Designing a minibinder for a DUF2764 domain-containing protein

How does a small protein hold on to a surface where greasy side chains lie among charged ones? Burying the greasy groups releases water, but covering a charge without giving it a partner costs energy. That is the problem at this site on a DUF2764 domain-containing protein, formed by helices and their connecting loops. Every structure and binding effect here comes from computation, not measurement.

The target sequence: MAYYSLVASLPSLQIGDEPPFTTEEYVDNCAQWVTERETEILRKVLLQEPDIAPCPLCKTVYDLECQIRNAVARQRGQKLGIDFKEYLQPHDGFSGQIETFVADAMNQTDPVELEQYLDRGRWKLAEELVGQDPFGFEKVLAYGIQLKIVDRWNRMDVSAGKEKLEAVITANTEKEEKSDESDHPSDQTDFMEN

The starting binder, of 81 residues: MTLREILEEVKKEGPFPKDEEEFEENKKKKRELAKKRLKELPEVSEEDKEKFLDGLDEFFENNKKVLEESDMWKIFSEKRR

Computed backbone of the complex, before any changes:
């Protein structure tokens, strides 16, 4: 079934922005449009509610997250000298895309950047759930997954401490540059007398 | 040496921690490194050095928030299967 009105009403999402609504508000609104079964799927995937009947989409999302976790375990385990094989979880399917973005994430220098790479990868995986119907239930689910990512980064609010550091650094750099520039003569070659 | 160069050096100090305990150990080392480098900048006021260290402490709190929210850091610190 296509959900043209619902999907058309959805604000754009961007990591780093404040979410337009909570994930629960999103699911409650969706429940007015989608089927009862689809509402159960949204609650399971987005709100972590337990015990629904078997669900292929829930399985797909679970398998993708398992692969991400396994790839992280392998790469961190190799770097740390840990026997990572005991930490792997079985899953169906395989995505080369996951292996690529996890490898890129593991090359980042700090936890914030590493998690940003993982969530950008999850963002793209959500887009791929949509398939051929941009107004189908898969789009409704994908939007919810992306909304959770936006909400996660908003709740963590990692920008405030960075802004404080930048303010001190910028103020100090400006003092040094002005002092250095006051001693710099003009580079005009027309020093000859008129 | 500038305050920005100190920040970048501190960011890159040490490997990624495997768990929260290692994070706290690295944080202590990073903070001591920052203090050592700040002593090499007598032209920076003590007020600005204190502001820098306060900002650095908030930066560490942000990294800790990420670790607390991340399943990635929990893989090896919780339990084996």
């Amino acid at each position: 079934m296509a959900y043209y009105s619902l999907v058309a009403s959805l604000p754009s999402l961007q990591i780093g922005d404040e979410p337009p609504f909570t994930t629960e508000e999103y699911v409650d609104n969706c429940a007015q449009w989608v089927t009862e079964r689809e509402t159960e799927i949204l609650r399971k995937v987005l709100l972590q509610e337990p015990d629904i009947a078997p669900c292929p989409l829930c399985k797909t999302v679970y398998d993708l997250e398992c692969q991400i976790r396994n790839a992280v375990a392998r790469q961190r385990g190799q770097k740390l000298g840990i026997d990572f094989k005991e930490y792997l979880q079985p899953h169906d399917g395989f995505s080369g895309q996951i292996e690529t973005f996890v490898a890129d994430a593991m090359n980042q220098t700090d936890p914030v950047e590493l998690e940003q790479y993982l969530d950008r990868g999850r963002w793209k995986l959500a887009e791929e759930l949509v398939g051929q119907d941009p107004f189908g239930f898969e789009k409704v689910l994908a939007y919810g997954i992306q909304l959770k990512i936006v909400d996660r980064w908003n709740r963590m609010d990692v920008s405030a401490g960075k802004e404080k550091l930048e303010a001190v650094i910028t103020a100090n750099t400006e003092k040094e540059e002005k002092s250095d520039e006051s001693d710099h003569p003009s580079d005009q070659t027309d020093f000859m007398e008129n | 040496m500038t305050l920005r160069e100190i920040l970048e050096e501190v960011k890159k100090e040490g490997p990624f921690p495997k768990d929260e305990e290692e994070f706290e150990e690295n944080k202590k080392k990073k903070r001591e490194l920052a203090k050592k480098r700040l002593k090499e900048l007598p032209e920076v006021s003590e007020e600005d050095k204190e502001k820098f260290l306060d900002g650095l402490d908030e930066f560490f709190e942000n990294n800790k928030k990420v670790l607390e929210e991340s399943d990635m850091w929990k893989i090896f610190s919780e339990k084996r299967r």

Each mutant is compared with the parent sequence, meaning the best design so far, which is initially the starting binder. Mutations are always in the binder.

What happens with p.Leu56Asp + p.Arg81Met? Helical Leu56 grazes target Leu165, while Arg81, at the binder's tail, makes a backbone hydrogen bond with target Glu86. Computed binding goes down sharply, and no reliable bound arrangement emerges. Such light contacts hardly explain this. Perhaps Leu56 supports the binder's own fold, where a buried charge would be costly, but the mutations cannot be separated here.

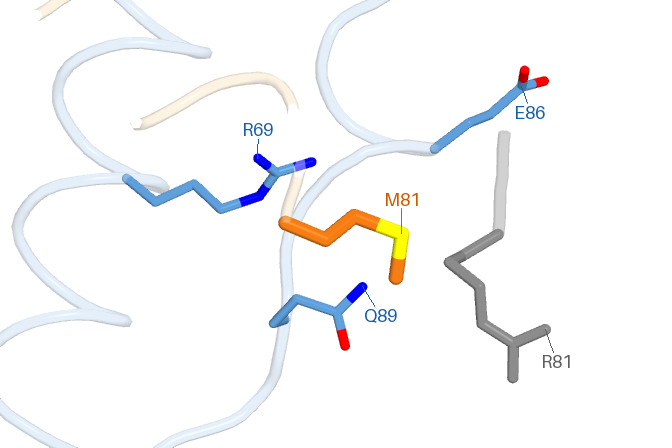
Position 81 in p.Arg81Met, with the mutant overlaid on the earlier pose, near target Arg69, Glu86 and Gln89 (old side chain gray, new orange, target residues blue). Throughout, dashed lines are the polar contacts of just the one model drawn; the text counts only contacts that most of the models share.

Does the length of an acid matter in p.Glu58Asp? Helical Glu58 rests on target Gly161 and forms a salt bridge with target Lys164. Computed binding holds steady. Asp58 keeps both interactions, so the shorter side chain apparently reaches far enough.

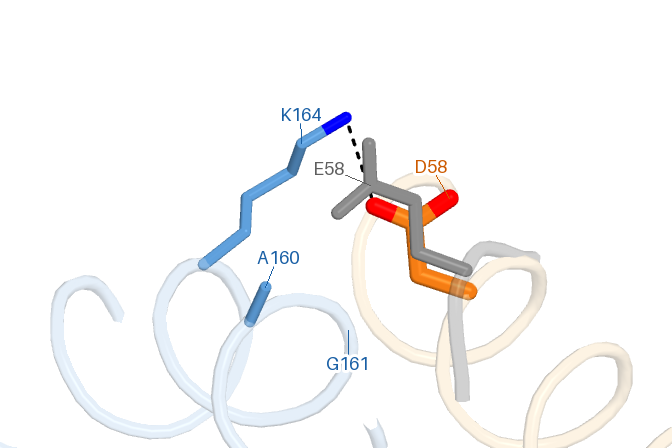
The p.Glu58Asp mutation beside target Ala160, Gly161 and Lys164.

Can the binder give up aromatic rings, as in p.Phe16Ser + p.Phe76Met? Loop residue Phe16 covers target Thr109, Asp110, Pro111 and Leu114. Phe76, in the last helix, lies against target Ala73, Arg76, Gly77, Leu80, Ile82, Phe84 and Tyr87. Computed binding barely moves. Ser16 hydrogen-bonds to target Arg76, while Met76 retains part of the ring's packing and bonds through the backbone to target Tyr87. New polar contacts may offset the lost packing.

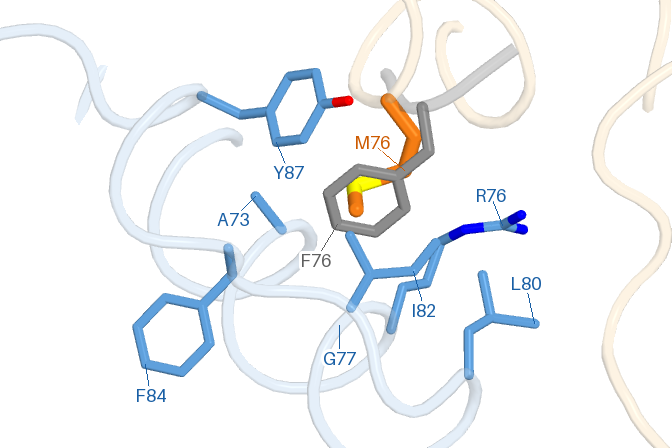
The p.Phe76Met mutation among target Ala73, Arg76, Leu80, Ile82 and Tyr87.

What about p.Pro17Ala + p.Leu56Asp? Pro17, in a loop, only brushes target Arg76, much as Leu56 brushes target Leu165. Computed binding goes down steeply, leaving no trustworthy model of the complex. Asp56 is common to both collapses and so is the likelier cause, although losing proline's rigidity could contribute.

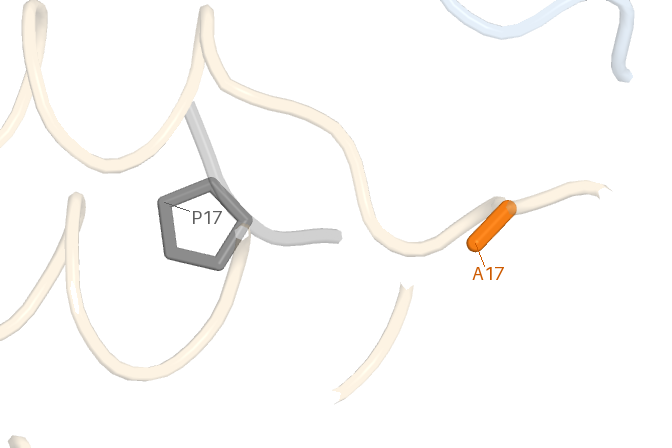
The p.Pro17Ala mutation, overlaid on the earlier pose, with no target residue near enough to draw.

How does p.Phe16His + p.Glu69Lys fare? Phe16 sits on the patch around target Pro111, and helical Glu69 just reaches target Arg155 and Met156. There is little change in computed binding. His16 still meets target Thr109 and Leu114 and hydrogen-bonds to the backbone of target Gln108, while Lys69 finds no lasting partner. Position 16 seems to accept varied chemistry.

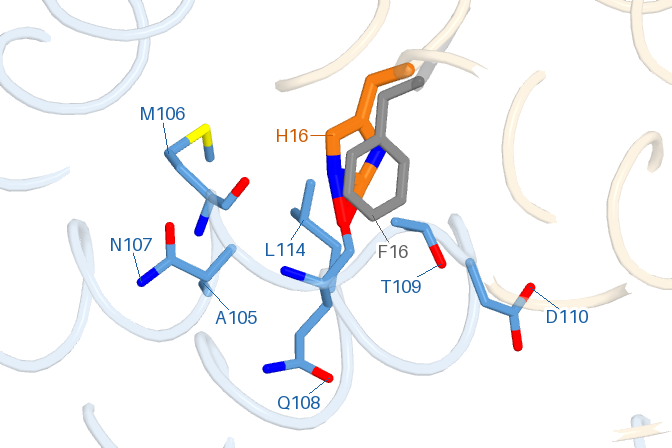
The p.Phe16His mutation near target Gln108, Thr109, Asp110 and Leu114.

How much do salt bridges matter in p.Asp48Lys + p.Arg80Ser? Helical Asp48 pairs with target Lys175, and Arg80, in the tail, pairs with target Glu86 and leans on target Tyr87. Computed binding stays level. Ser80 lets go, but Lys48 lies along target Asn172 and forms a salt bridge with target Glu176. Because the target offers both charges here, either sign can probably find a partner.

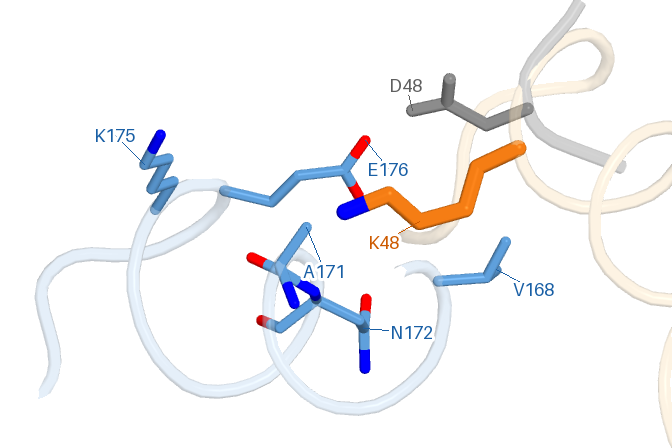
The p.Asp48Lys mutation beside target Asn172, Lys175 and Glu176.

What does glutamine do in p.Asn62Gln + p.Ile75Gln? Both positions are helical: Asn62 touches target Val158 and hydrogen-bonds to its backbone, while Ile75 contacts target Arg69, Val72, Ala73 and Tyr87. Computed binding is essentially unchanged. Gln62 bonds instead to the backbone of target Gly161, and Gln75 to that of target Arg69 while still touching target Ala73. Accessible backbone groups plausibly accommodate the amides.

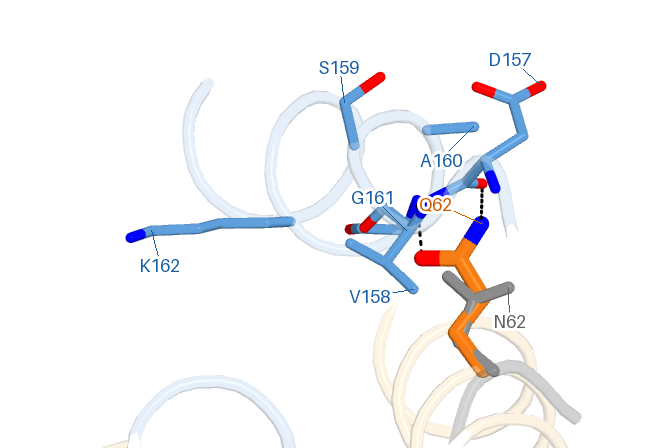
The p.Asn62Gln mutation along target Val158, Ala160 and Gly161.

Is there room for p.Lys11His + p.Gly55Met? Lys11, in the first helix, skims target Thr109, and helical Gly55 lies just within reach of target Gly161, Lys164 and Leu165. Computed binding goes down. His11 meets target Asp110 and Met55 presses on target Lys164 and Leu165, but binder Asn62 loses its hold on target Val158. Methionine may wedge the helices apart, though histidine could share the blame.

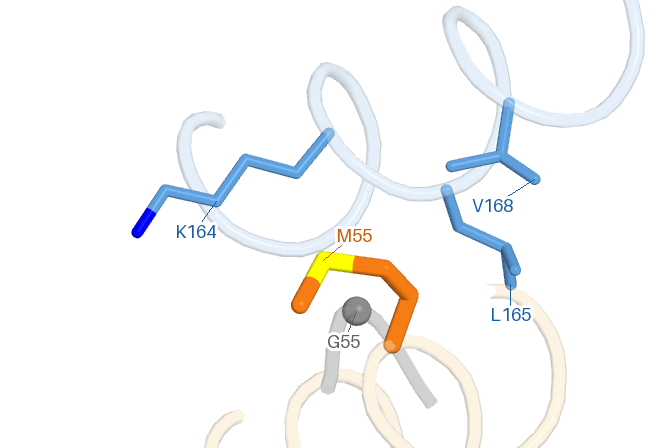
The p.Gly55Met mutation facing target Lys164, Leu165 and Val168.

Where does p.Leu3Met + p.Phe52Gln lead? From separate helices, Leu3 contacts target Ile169 and Asn172, and Phe52 covers target Leu165 and Ile169. Here computed binding goes down. Met3 keeps only target Asn172, and Gln52 moves to target Val168. Neither now covers target Ile169, suggesting a loss of useful hydrophobic burial, to which either mutation may contribute.

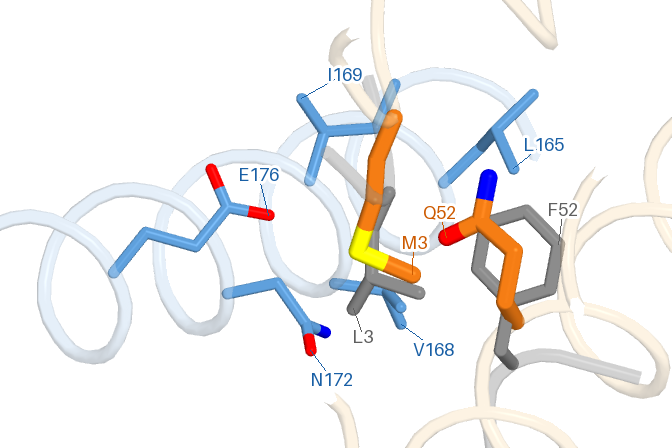
The p.Leu3Met and p.Phe52Gln mutations near target Leu165, Val168, Ile169 and Asn172.

Does branching matter in p.Ile75Leu? Ile75 nestles against target Arg69, Val72, Ala73 and Tyr87. The swap leaves computed binding about where it was. Leu75 retains target Arg69 and Ala73 only. Together with the glutamine result, this suggests that an exact fit is unnecessary here.

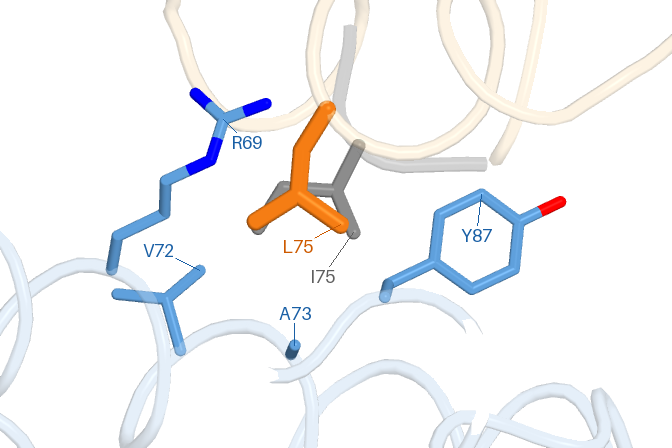
The p.Ile75Leu mutation beside target Arg69, Val72, Ala73 and Tyr87.

And p.Phe52Lys, on its own? The Phe52 ring lies over target Leu165 and Ile169. Computed binding goes down by a wide margin. Lys52 makes no stable contact, the binder shifts, and its Leu3, Leu7 and Asp48 lose contacts with the same target helix. The ring probably anchors this region, and a charged group is poorly suited to covering aliphatic side chains.

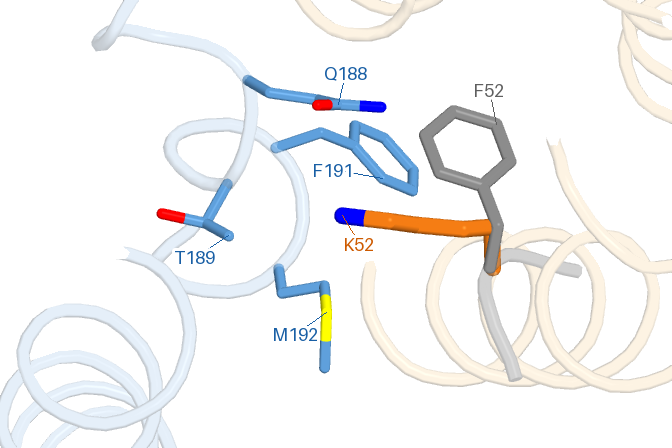
The p.Phe52Lys mutation, with the old binder overlaid on the new pose, near target Gln188, Thr189, Phe191 and Met192.

What follows from p.Arg81Leu? Arg81 holds target Glu86 through a hydrogen bond between backbones. Computed binding shows no real change. Leu81 has no persistent contact, and binder Arg80 loses its salt bridge to target Glu86. The tail seems dispensable, which points further toward Asp56 as the cause of the earlier collapses.

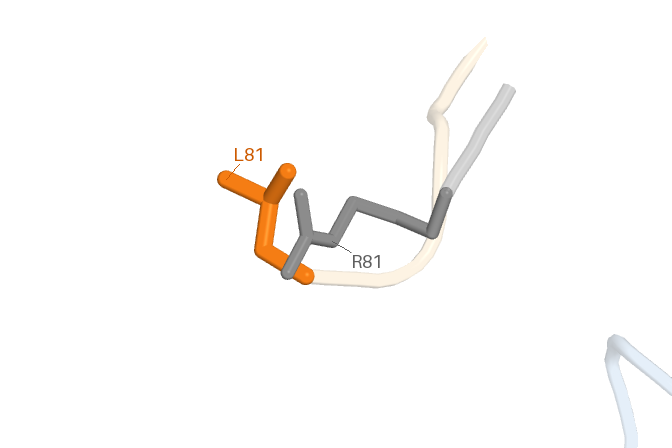
The p.Arg81Leu mutation, with the old binder overlaid on the new pose and no target residue near enough to draw.

How does leucine serve in p.Ser70Leu + p.Phe76Leu? Ser70, in a loop, hydrogen-bonds to target Glu115, and Phe76 spans the patch from target Ala73 to Tyr87. The pair sends computed binding down. Leu70 lies against target Glu115 and Arg152 with no hydrogen bond. Leu76 keeps target Ala73, Arg76 and Tyr87 but misses target Leu80 and Ile82, among others. Since methionine was tolerated at 76 despite reduced packing, the lost serine bond may matter, but neither mutation is tested alone.

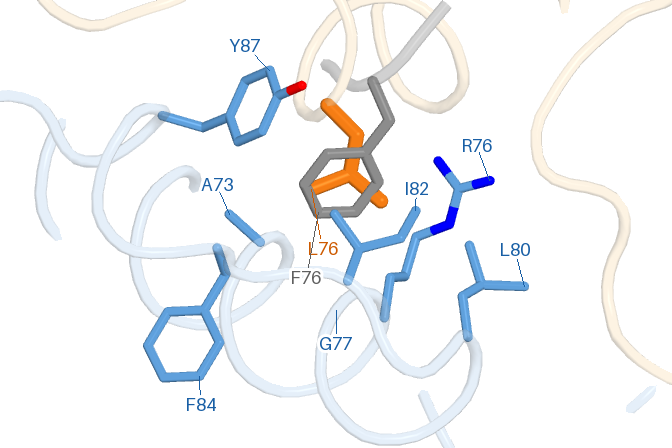
The p.Phe76Leu mutation among target Ala73, Arg76, Leu80, Ile82 and Tyr87.

What if bulk is redistributed by p.Phe16Leu + p.Asn63Trp? Phe16 covers target Thr109, Asp110, Pro111 and Leu114, and helical Asn63 also touches target Pro111. Computed binding goes up, and this mutant becomes the parent sequence. Leu16 contacts target Pro111 and bonds through its backbone to target Arg76. Trp63 lies on target Asp110 and Pro111 and hydrogen-bonds to the aspartate. An indole can both cover proline and donate a bond to an acid, and the smaller leucine may give it room, though this comparison cannot divide the credit.

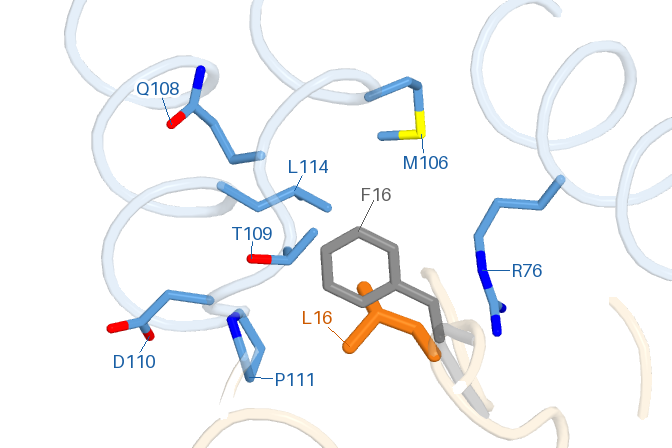
The p.Phe16Leu mutation near target Arg76, Asp110, Pro111 and Leu114.

What does this parent sequence make of p.Glu78Arg + p.Arg80Leu? In the tail, Glu78 grazes target Tyr87, and Arg80 now only brushes target Gln89. Computed binding remains much the same. Neither replacement settles against the target, again suggesting that the tail contributes little.

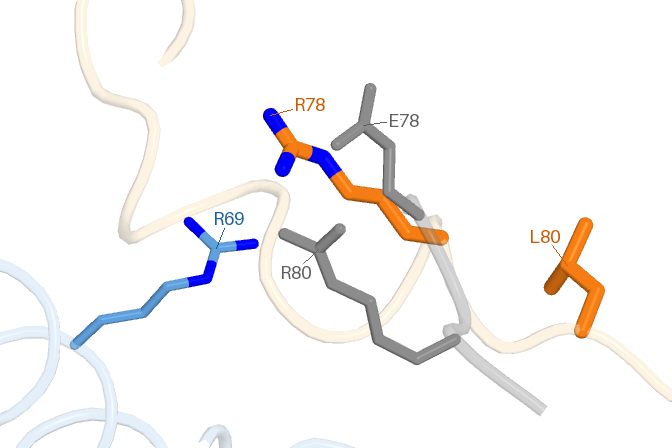
The p.Glu78Arg and p.Arg80Leu mutations, with the old binder overlaid on the new pose, near target Arg69.

What comes of p.Phe59Leu + p.Trp63Asp? Helical Phe59 contacts target Gly161, Lys162 and Leu165, while Trp63 covers target Asp110 and Pro111 and bonds to the former. Computed binding is about even with that of the parent sequence. Leu59 keeps the same neighbours. Asp63 still touches target Pro111, but puts a negative charge near target Asp110 in place of the hydrogen bond. Both mutations could be neutral, or their effects could cancel.

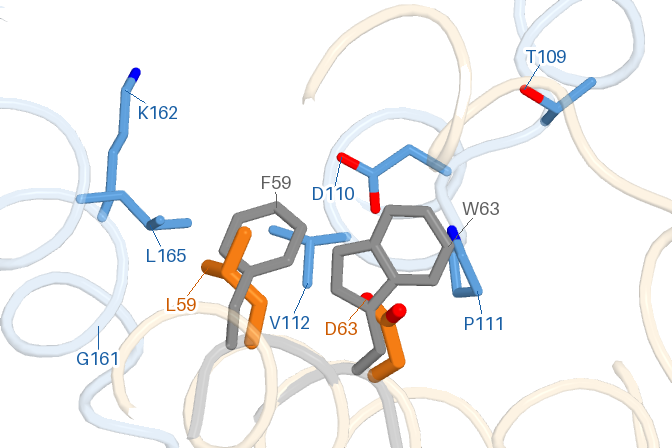
The p.Phe59Leu and p.Trp63Asp mutations with target Asp110, Pro111, Gly161, Lys162 and Leu165.

So what does p.Phe59Leu do alone? It removes the ring that lies against target Gly161, Lys162 and Leu165. Computed binding goes up, and the mutation is kept. Leu59 contacts target Gly161 and Leu165, while binder Asn62 and Lys65 gain hydrogen bonds to the backbone of target Gly161 and Met156, respectively. A smaller hydrophobic group may let the helix seat better. As the previous mutant differs only at 63, aspartate there evidently cancels the gain seen with tryptophan in place.

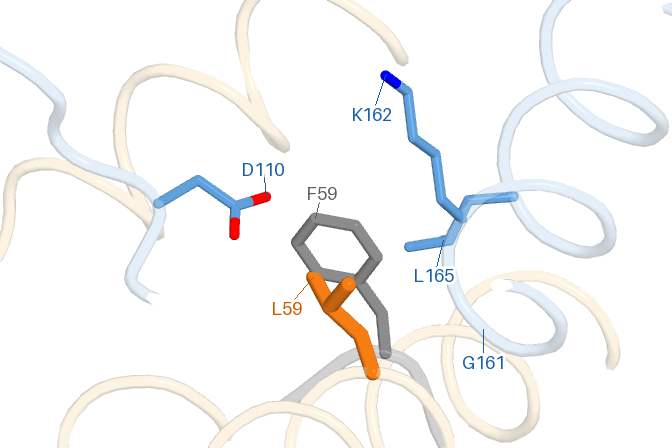
The p.Phe59Leu mutation with target Asp110, Gly161, Lys162 and Leu165.

The best design overall therefore carries p.Phe16Leu + p.Phe59Leu + p.Asn63Trp. Its computed binding is far above that of the starting binder, and its interface is predicted with confidence.

The final sequence: MTLREILEEVKKEGPLPKDEEEFEENKKKKRELAKKRLKELPEVSEEDKEKFLDGLDELFENWKKVLEESDMWKIFSEKRR

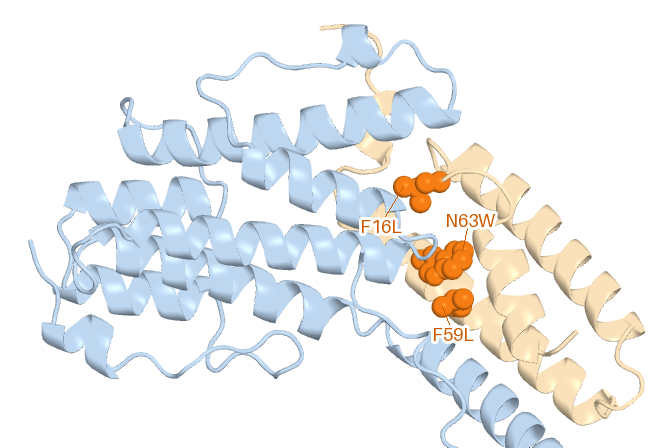
The whole final complex, with the target pale blue, the binder pale orange and side chains that differ from the start as orange spheres.

What, then, does this target want? The predictions favor hydrophobic cover for target Leu165, Val168 and Ile169, supplied by binder Phe52 with Leu3 and Leu7, and leucine over phenylalanine at binder position 59. At target Asp110 and Pro111, they favor a broad hydrogen-bond donor, binder Trp63, with Leu16 nearby. Binder Phe76 covers the patch around target Ala73, Leu80 and Tyr87, where methionine also appears acceptable. Binder positions 16, 48, 58, 62 and 75 and the tail tolerate the alternatives tried.

The predictions argue most directly against lysine at binder position 52 and an acid at 63. Because the remaining evidence comes from paired mutations, they warn more tentatively against an acid at 56, bulk at 55, glutamine at 52, and leucine at 70 and 76 together.